# Fitting a helical minibinder to a biotin/lipoyl attachment protein

The surface our binder covered was a broad stretch of beta strands, rich in aliphatic and aromatic side chains and fringed with charged ones. It belonged to a biotin/lipoyl attachment protein from Cyclobacteriaceae, and our 64-residue minibinder laid two helices against it.

The target sequence: MYKVTLGKQTVSVESTGNQYTVEGSPLEWDIRRIKENHFHILYKNRSLNLEVIGWDEPQKILRVKLNGRMAELEIKDPRDLLLEKLGIRDTRSSLHSDIKAPMPGLILKIPVTIGQSVAKGDTLLVLEAMKMENVIKSPQDGTIKAITVSQGQSVEKNQLLVQF

The starting binder: SNLEELSDEEFNEALSIIFRIAVDQREKYLEENGIEPGSEEGKEAFMKFLEFFMAMIVAYLEKN

In silico complex, binder last:
């Protein structure tokens, strides 16, 4: 049983096999997969269109369109959400500090050094994969603690690259 | 509340709460069964995660 609380509302959802129960009653809906990444849902007199724009497995970031409205969804600590709403900006301690390769490839450049301070979005390294350059950017402000790879090195998916 | 009435920030926050619950369930399932995310089983688990995510959105809308 999973409980979802948004504002003052709490809803219980259970998954059993291929069925869902909402507040103890079977969920009666019509879900159709129009395309690989596009779902259409009918529920009573509501129509929902969910499009998956992108999924970043390492960072657990989901980009979707729900009825044409964009959302970028990521895992946030509830405490961090509260602090953000109150204007308190010290939320970086909950971010993942290790940077791992998103795919196998060749390290082309490492334009940062150990001890260097970086901001969110700064380039940490460039990876060649599938004949394309993939820029790996910092997910957070921080100081480089370790760099575990070298220019010209081949790396595997999920191999550690940079530590904060 | 009605999703159409939410600001962009409120809309993203509401969906993010639902997303966290769904992704936590998927991650637990993958770990318990030794499934790699990029495998065929991992892709199937991702589709079940999306279905669960949508079920929770509908459940929220039913209360409104």
């Amino acid at each position: 049983m999973y409980k979802v609380t948004l504002g003052k509302q709490t809803v219980s959802v259970e998954s059993t096999g291929n069925q869902y129960t909402v507040e103890g009653s079977p969920l009666e809906w019509d879900i159709r997969r129009i395309k690989e990444n596009h779902f259409h849902i009918l529920y009573k007199n509501r129509s929902l269109n969910l499009e998956v724009i992108g999924w970043d497995e390492p960072q657990k970031i989901l980009r979707v369109k729900l009825n044409g409205r964009m959302a970028e969804l990521e895992i946030k600590d509830p405490r961090d959400l509260l602090l953000e709403k109150l204007g308190i900006r010290d939320t970086r301690s909950s971010l993942h500090s290790d940077i791992k390769a998103p795919m196998p490839g060749l390290i082309l450049k490492i334009p940062v050094t150990i001890g260097q301070s970086v901001a969110k979005g700064d380039t940490l390294l460039v990876l060649e994969a599938m004949k394309m350059e993939n820029v790996i950017k910092s997910p957070q402000d921080g100081t480089i603690k370790a760099i575990t790879v070298s220019q010209g090195q081949s790396v595997e998916k999920n191999q550690l690259l940079v530590q904060f | 509340s009605n999703l159409e009435e939410l600001s962009d920030e409120e809309f993203n926050e509401a969906l993010s709460i639902i997303f966290r619950i769904a992704v936590d369930q998927r991650e637990k399932y993958l770990e318990e069964n030794g499934i790699e995310p990029g495998s065929e089983e991992g892709k199937e688990a991702f589709m079940k995660f999306l279905e669960f995510f949508m079920a929770m959105i509908v459940a929220y809308l039913e209360k409104n």

All structures and binding effects here were computed, and only experiments could confirm them. Each variant carried replacements in the binder and was compared with the baseline, the best design up to that point.

## 1. F52L

We began in the second helix, where F52 lay against target Y2 and Y20. With leucine there, the modelled interface improved, and F52L entered the baseline. Leucine still reached both tyrosines, suggesting that the phenyl ring had been more bulk than this site needed.

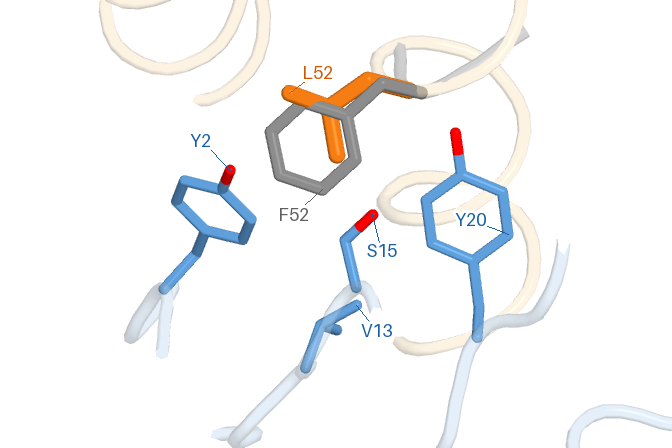
F52L beside target Y2, V13 and Y20, with the old side chain gray, the new one orange and target residues blue. The close-ups each come from a single predicted structure, whose polar contacts are dashed; the discussion ignores those that don't recur across predictions.

## 2. L50I+L52Y

Binder L50 touched target F39 and V52, while L52 met target Y2 and Y20. The variant underperformed badly in silico. I50 traded target V52 for target L50, and Y52 kept Y20 but lost Y2. Either the beta-branched isoleucine or the return of a ring could have disturbed the fit.

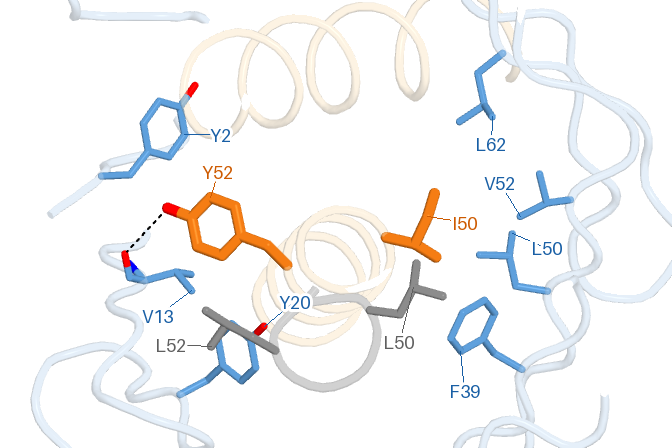
L50I+L52Y among target Y2, Y20, F39, L50 and V52.

## 3. L6M+N12Q

In the binder's opening loop, L6 made a backbone hydrogen bond to target R69; in the first helix, N12 touched target A71. The pair was predicted to be advantageous and joined the baseline. M6 kept its bond, Q12 hydrogen-bonded to the backbone of target E72, and binder L3 gained target L66. Glutamine's reach may have helped, but neither replacement was tested alone.

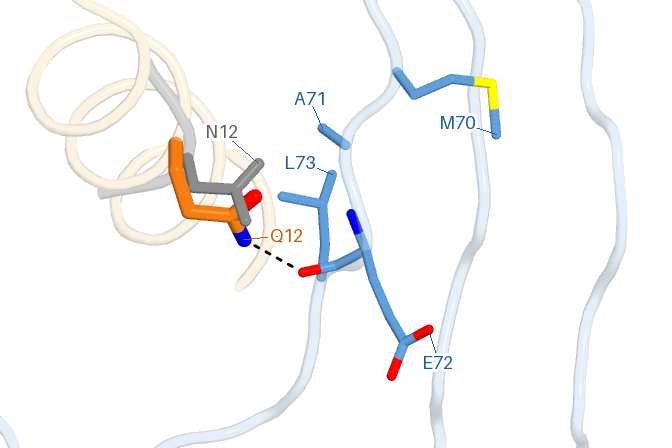
N12Q alongside target M70, A71, E72 and L73.

## 4. M56F

M56, in the second helix, rested on target V4 and V13. Phenylalanine made the modelled interface deteriorate, although it retained both valines and added target Y2. A rigid ring perhaps fitted this space less comfortably than a flexible chain.

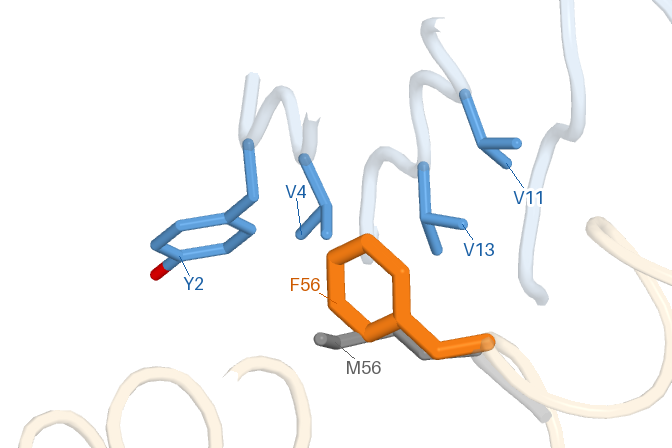
M56F with target Y2, V4, V11 and V13.

## 5. E4F

The binder's loop residue E4 only grazed target R69. Replacing it with phenylalanine was predicted to be damaging. F4 reached target L48, L66 and N67 and made a backbone hydrogen bond to R69, but binder L3 lost L66. The two neighbors may have competed for one hydrophobic patch.

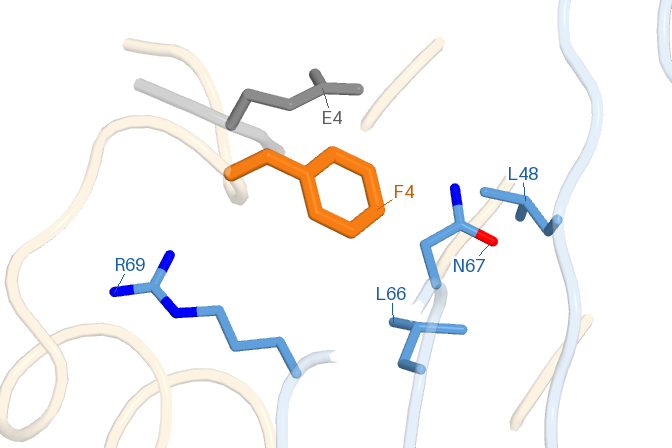
E4F near target L48, L66, N67 and R69.

## 6. L50W+A55W

Binder L50 sat against target F39 and V52, and A55 against target Y20 and W29. With tryptophan at both positions, the variant underperformed severely in silico. No reliable bound arrangement emerged, so there were no new contacts to interpret. Crowding by either large ring was a plausible cause.

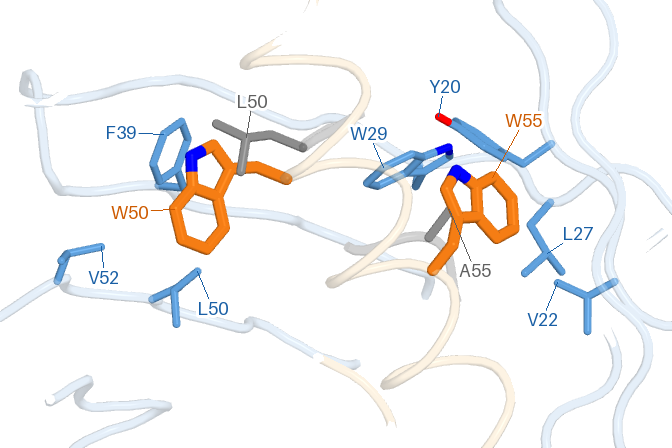
L50W+A55W with target Y20, W29, F39, L50 and V52.

## 7. I18V+E51M

I18 in the first helix touched target V4; E51 in the second lay on target Y20 and W29, hydrogen-bonding to the tyrosine. The modelled interface deteriorated. V18 met target L6 instead of V4, while M51 added target I31 but gave up the hydrogen bond. Either loss might have outweighed the added packing.

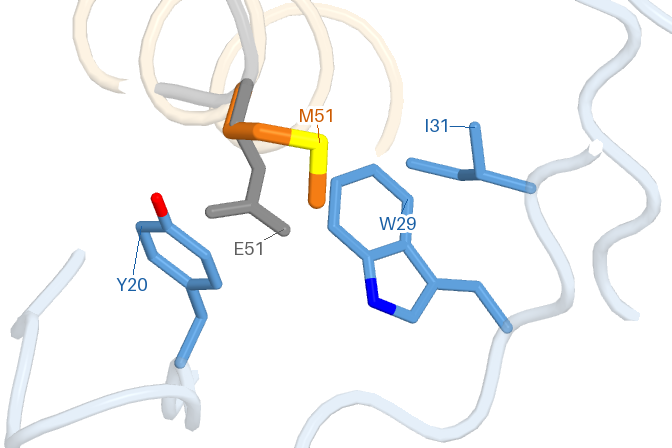
E51M beside target Y20, W29 and I31.

## 8. L3I+R20G

Binder L3 contacted target L66, N67 and R69, while R20 hydrogen-bonded to the backbone of target K76. These replacements were predicted to be tolerated, with no clear gain, so the baseline stayed. I3 kept L66 and the backbone bond to R69, whereas G20 had no lasting contact. The arginine's bond therefore seemed dispensable, at least in this pairing.

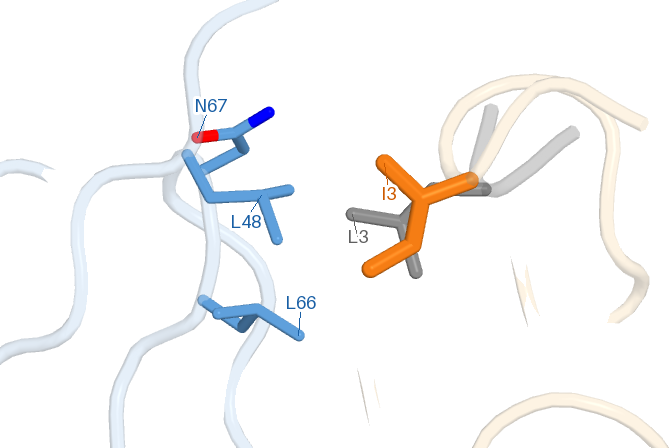
L3I near target L48, L66 and N67.

## 9. Y60M

Near the end of the second helix, Y60 leaned on target L6. Methionine performed about equally in silico and was not adopted. It touched target V4 and V11 as well as L6, so its wider reach may simply have made up for the missing ring.

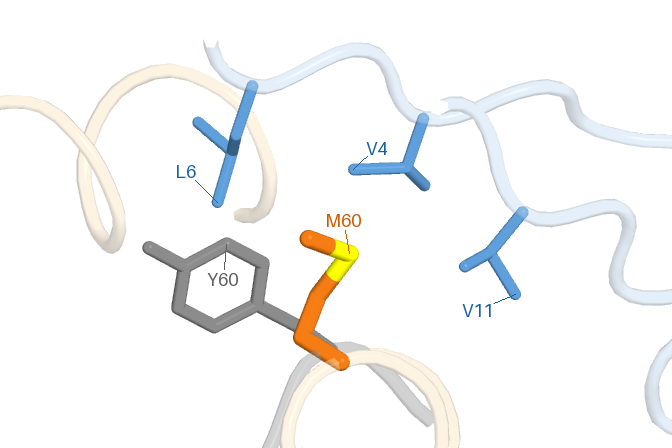
Y60M with target V4, L6 and V11.

## 10. F49H

Binder F49 made a hydrophobic contact with target L62. Histidine here was predicted to be damaging. It found no stable partner, and binder F53 also lost target L50. The smaller, more polar ring probably suited this leucine-rich surface poorly.

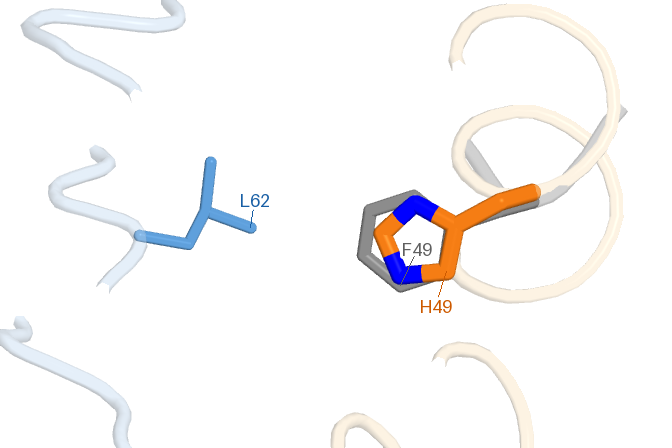
F49H and target L62.

## 11. A55I+K63H

Binder A55 faced target Y20 and W29, while K63 touched target V11 and hydrogen-bonded to the backbone of T10. The modelled interface deteriorated sharply. I55 added target L27, but binder E51 lost its hold on Y20; H63 touched target V11 and E23 without the T10 bond. Both variants that enlarged A55 thus fared badly, hinting at limited room, though each included another replacement.

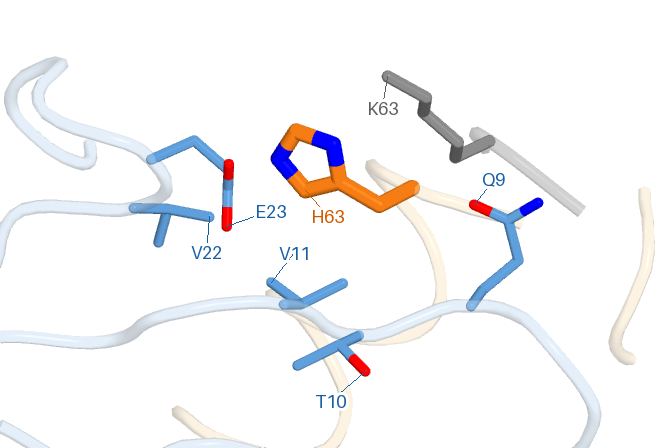
K63H among target Q9, T10, V11, V22 and E23.

## 12. L52A

We returned to binder L52, which met target Y2 and Y20 and made a backbone hydrogen bond to the latter. Alanine left the modelled interface about as good as before, and leucine stayed. All those contacts survived. Since alanine matched leucine, which had beaten phenylalanine, this position apparently needed little bulk.

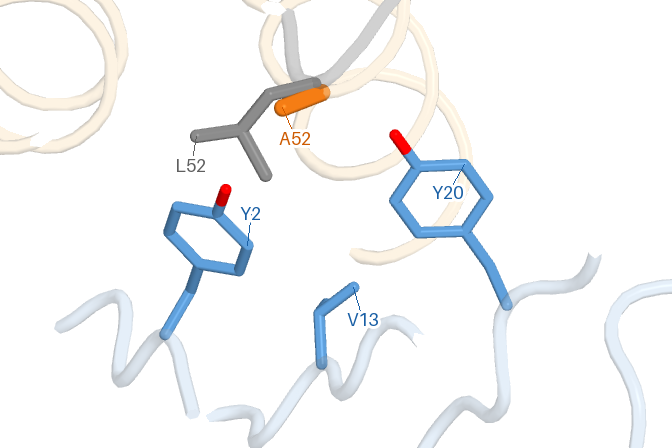
L52A beside target Y2, V13 and Y20.

## 13. L3E

Binder L3 nestled against target L66 and N67, its backbone bonded to R69. Glutamate was predicted to be highly damaging. E3 made no persistent contact, and the losses spread: binder M6 lost its bond to target R69, F11 lost target A71, and L15 lost target L66. A charge at this hydrophobic patch likely unseated the loop, whereas isoleucine had preserved its nonpolar character.

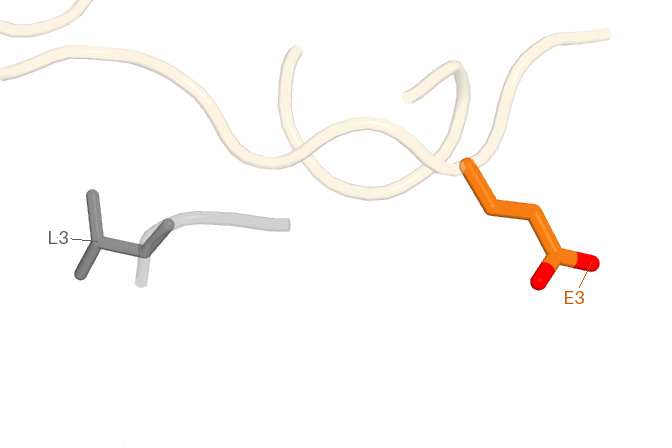
L3E, with the earlier binder superimposed on the new pose.

## 14. F19Y+M56L

In the first helix, F19 sat among target W55, L62, L73 and E74; binder M56 covered target V4 and V13. This variant outperformed the baseline in silico, and both replacements were carried forward. Each retained those contacts, and Y19 added a hydrogen bond to the backbone of target K60. Its hydroxyl offered an attractive explanation, but helix-friendly leucine could also have contributed.

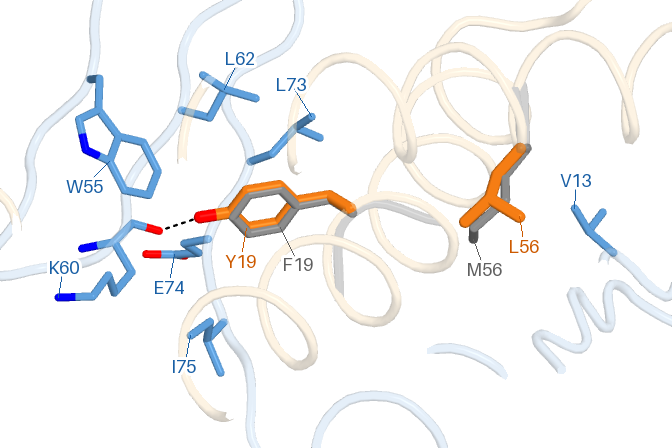
F19Y+M56L with target V13, W55, K60, L62, L73 and E74.

## 15. F46I+N64L

Binder F46 lay against target W55, and the terminal N64 against target Q9. The pair underperformed by a wide margin in silico. I46 still touched W55, but binder Y19 lost that tryptophan, and L64 had no steady partner. Rearranged aromatic packing may have been costly, although the terminal replacement could not be ruled out.

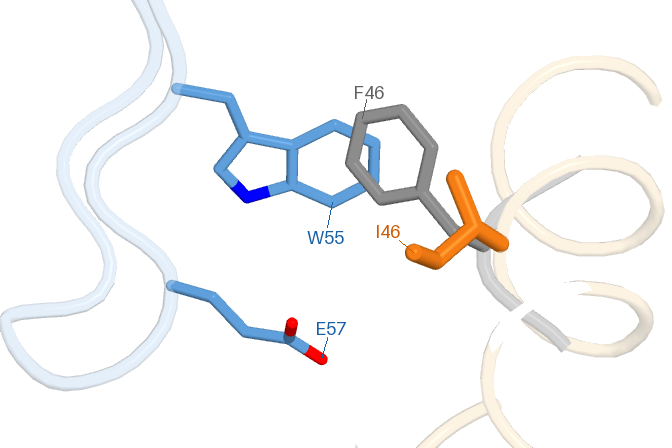
F46I near target W55 and E57.

## 16. R26Y

R26, in the first helix, formed a salt bridge with target E57. Tyrosine was predicted to be tolerated but no better, leaving the baseline unchanged. It touched target W55 and E57 and hydrogen-bonded to the glutamate, plausibly offsetting the lost charge pair.

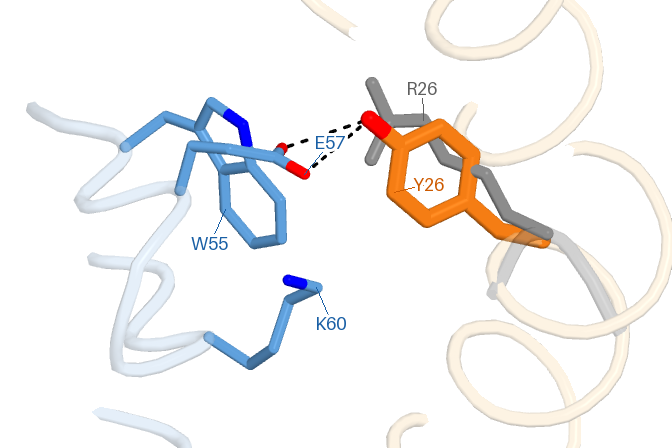
R26Y beside target W55, E57 and K60.

## What this target wanted from a binder

The best design was variant 14, carrying L6M+N12Q+F19Y+F52L+M56L. It far outperformed the starting binder in silico, and its interface was predicted with confidence.

Its sequence: SNLEEMSDEEFQEALSIIYRIAVDQREKYLEENGIEPGSEEGKEAFMKFLELFMALIVAYLEKN

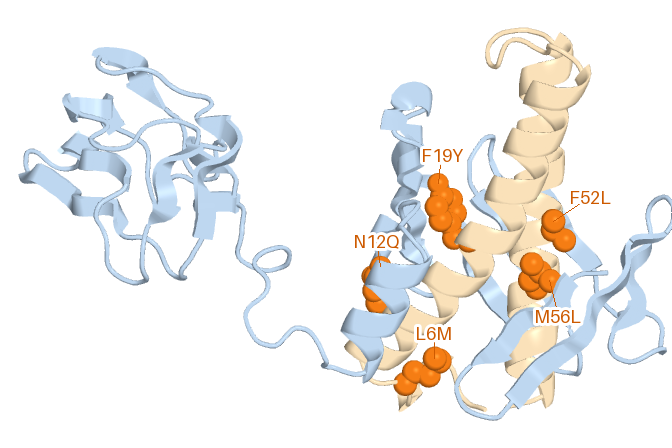
The whole final complex, with the target pale blue, the binder pale orange and side chains that differ from the start as orange spheres.

The predictions favored a broad hydrophobic face with side chains sized to their sites. In the binder's opening loop, that meant leucine or isoleucine at position 3, against target L66. Around target W55 and L62, it meant aromatics at binder positions 19, 46 and 49. Farther along the second helix, it meant leucine or alanine at 52, probably alanine at 55, and leucine or methionine at 56. Binder F11, L15, F53 and M54 also packed into the interface, but were never varied.

Around that face, the favored design had Q12 and Y19 hydrogen-bonded to the target backbone, though each arrived with a second replacement. Binder positions 20, 26 and 60 allowed some latitude. The predictions argued against glutamate at 3, histidine at 49, and phenylalanine at 4, 52 or 56, and, less certainly, against replacing binder L50 or enlarging A55. Above all, they favored preserving the fit of neighboring residues over simply touching more of the target.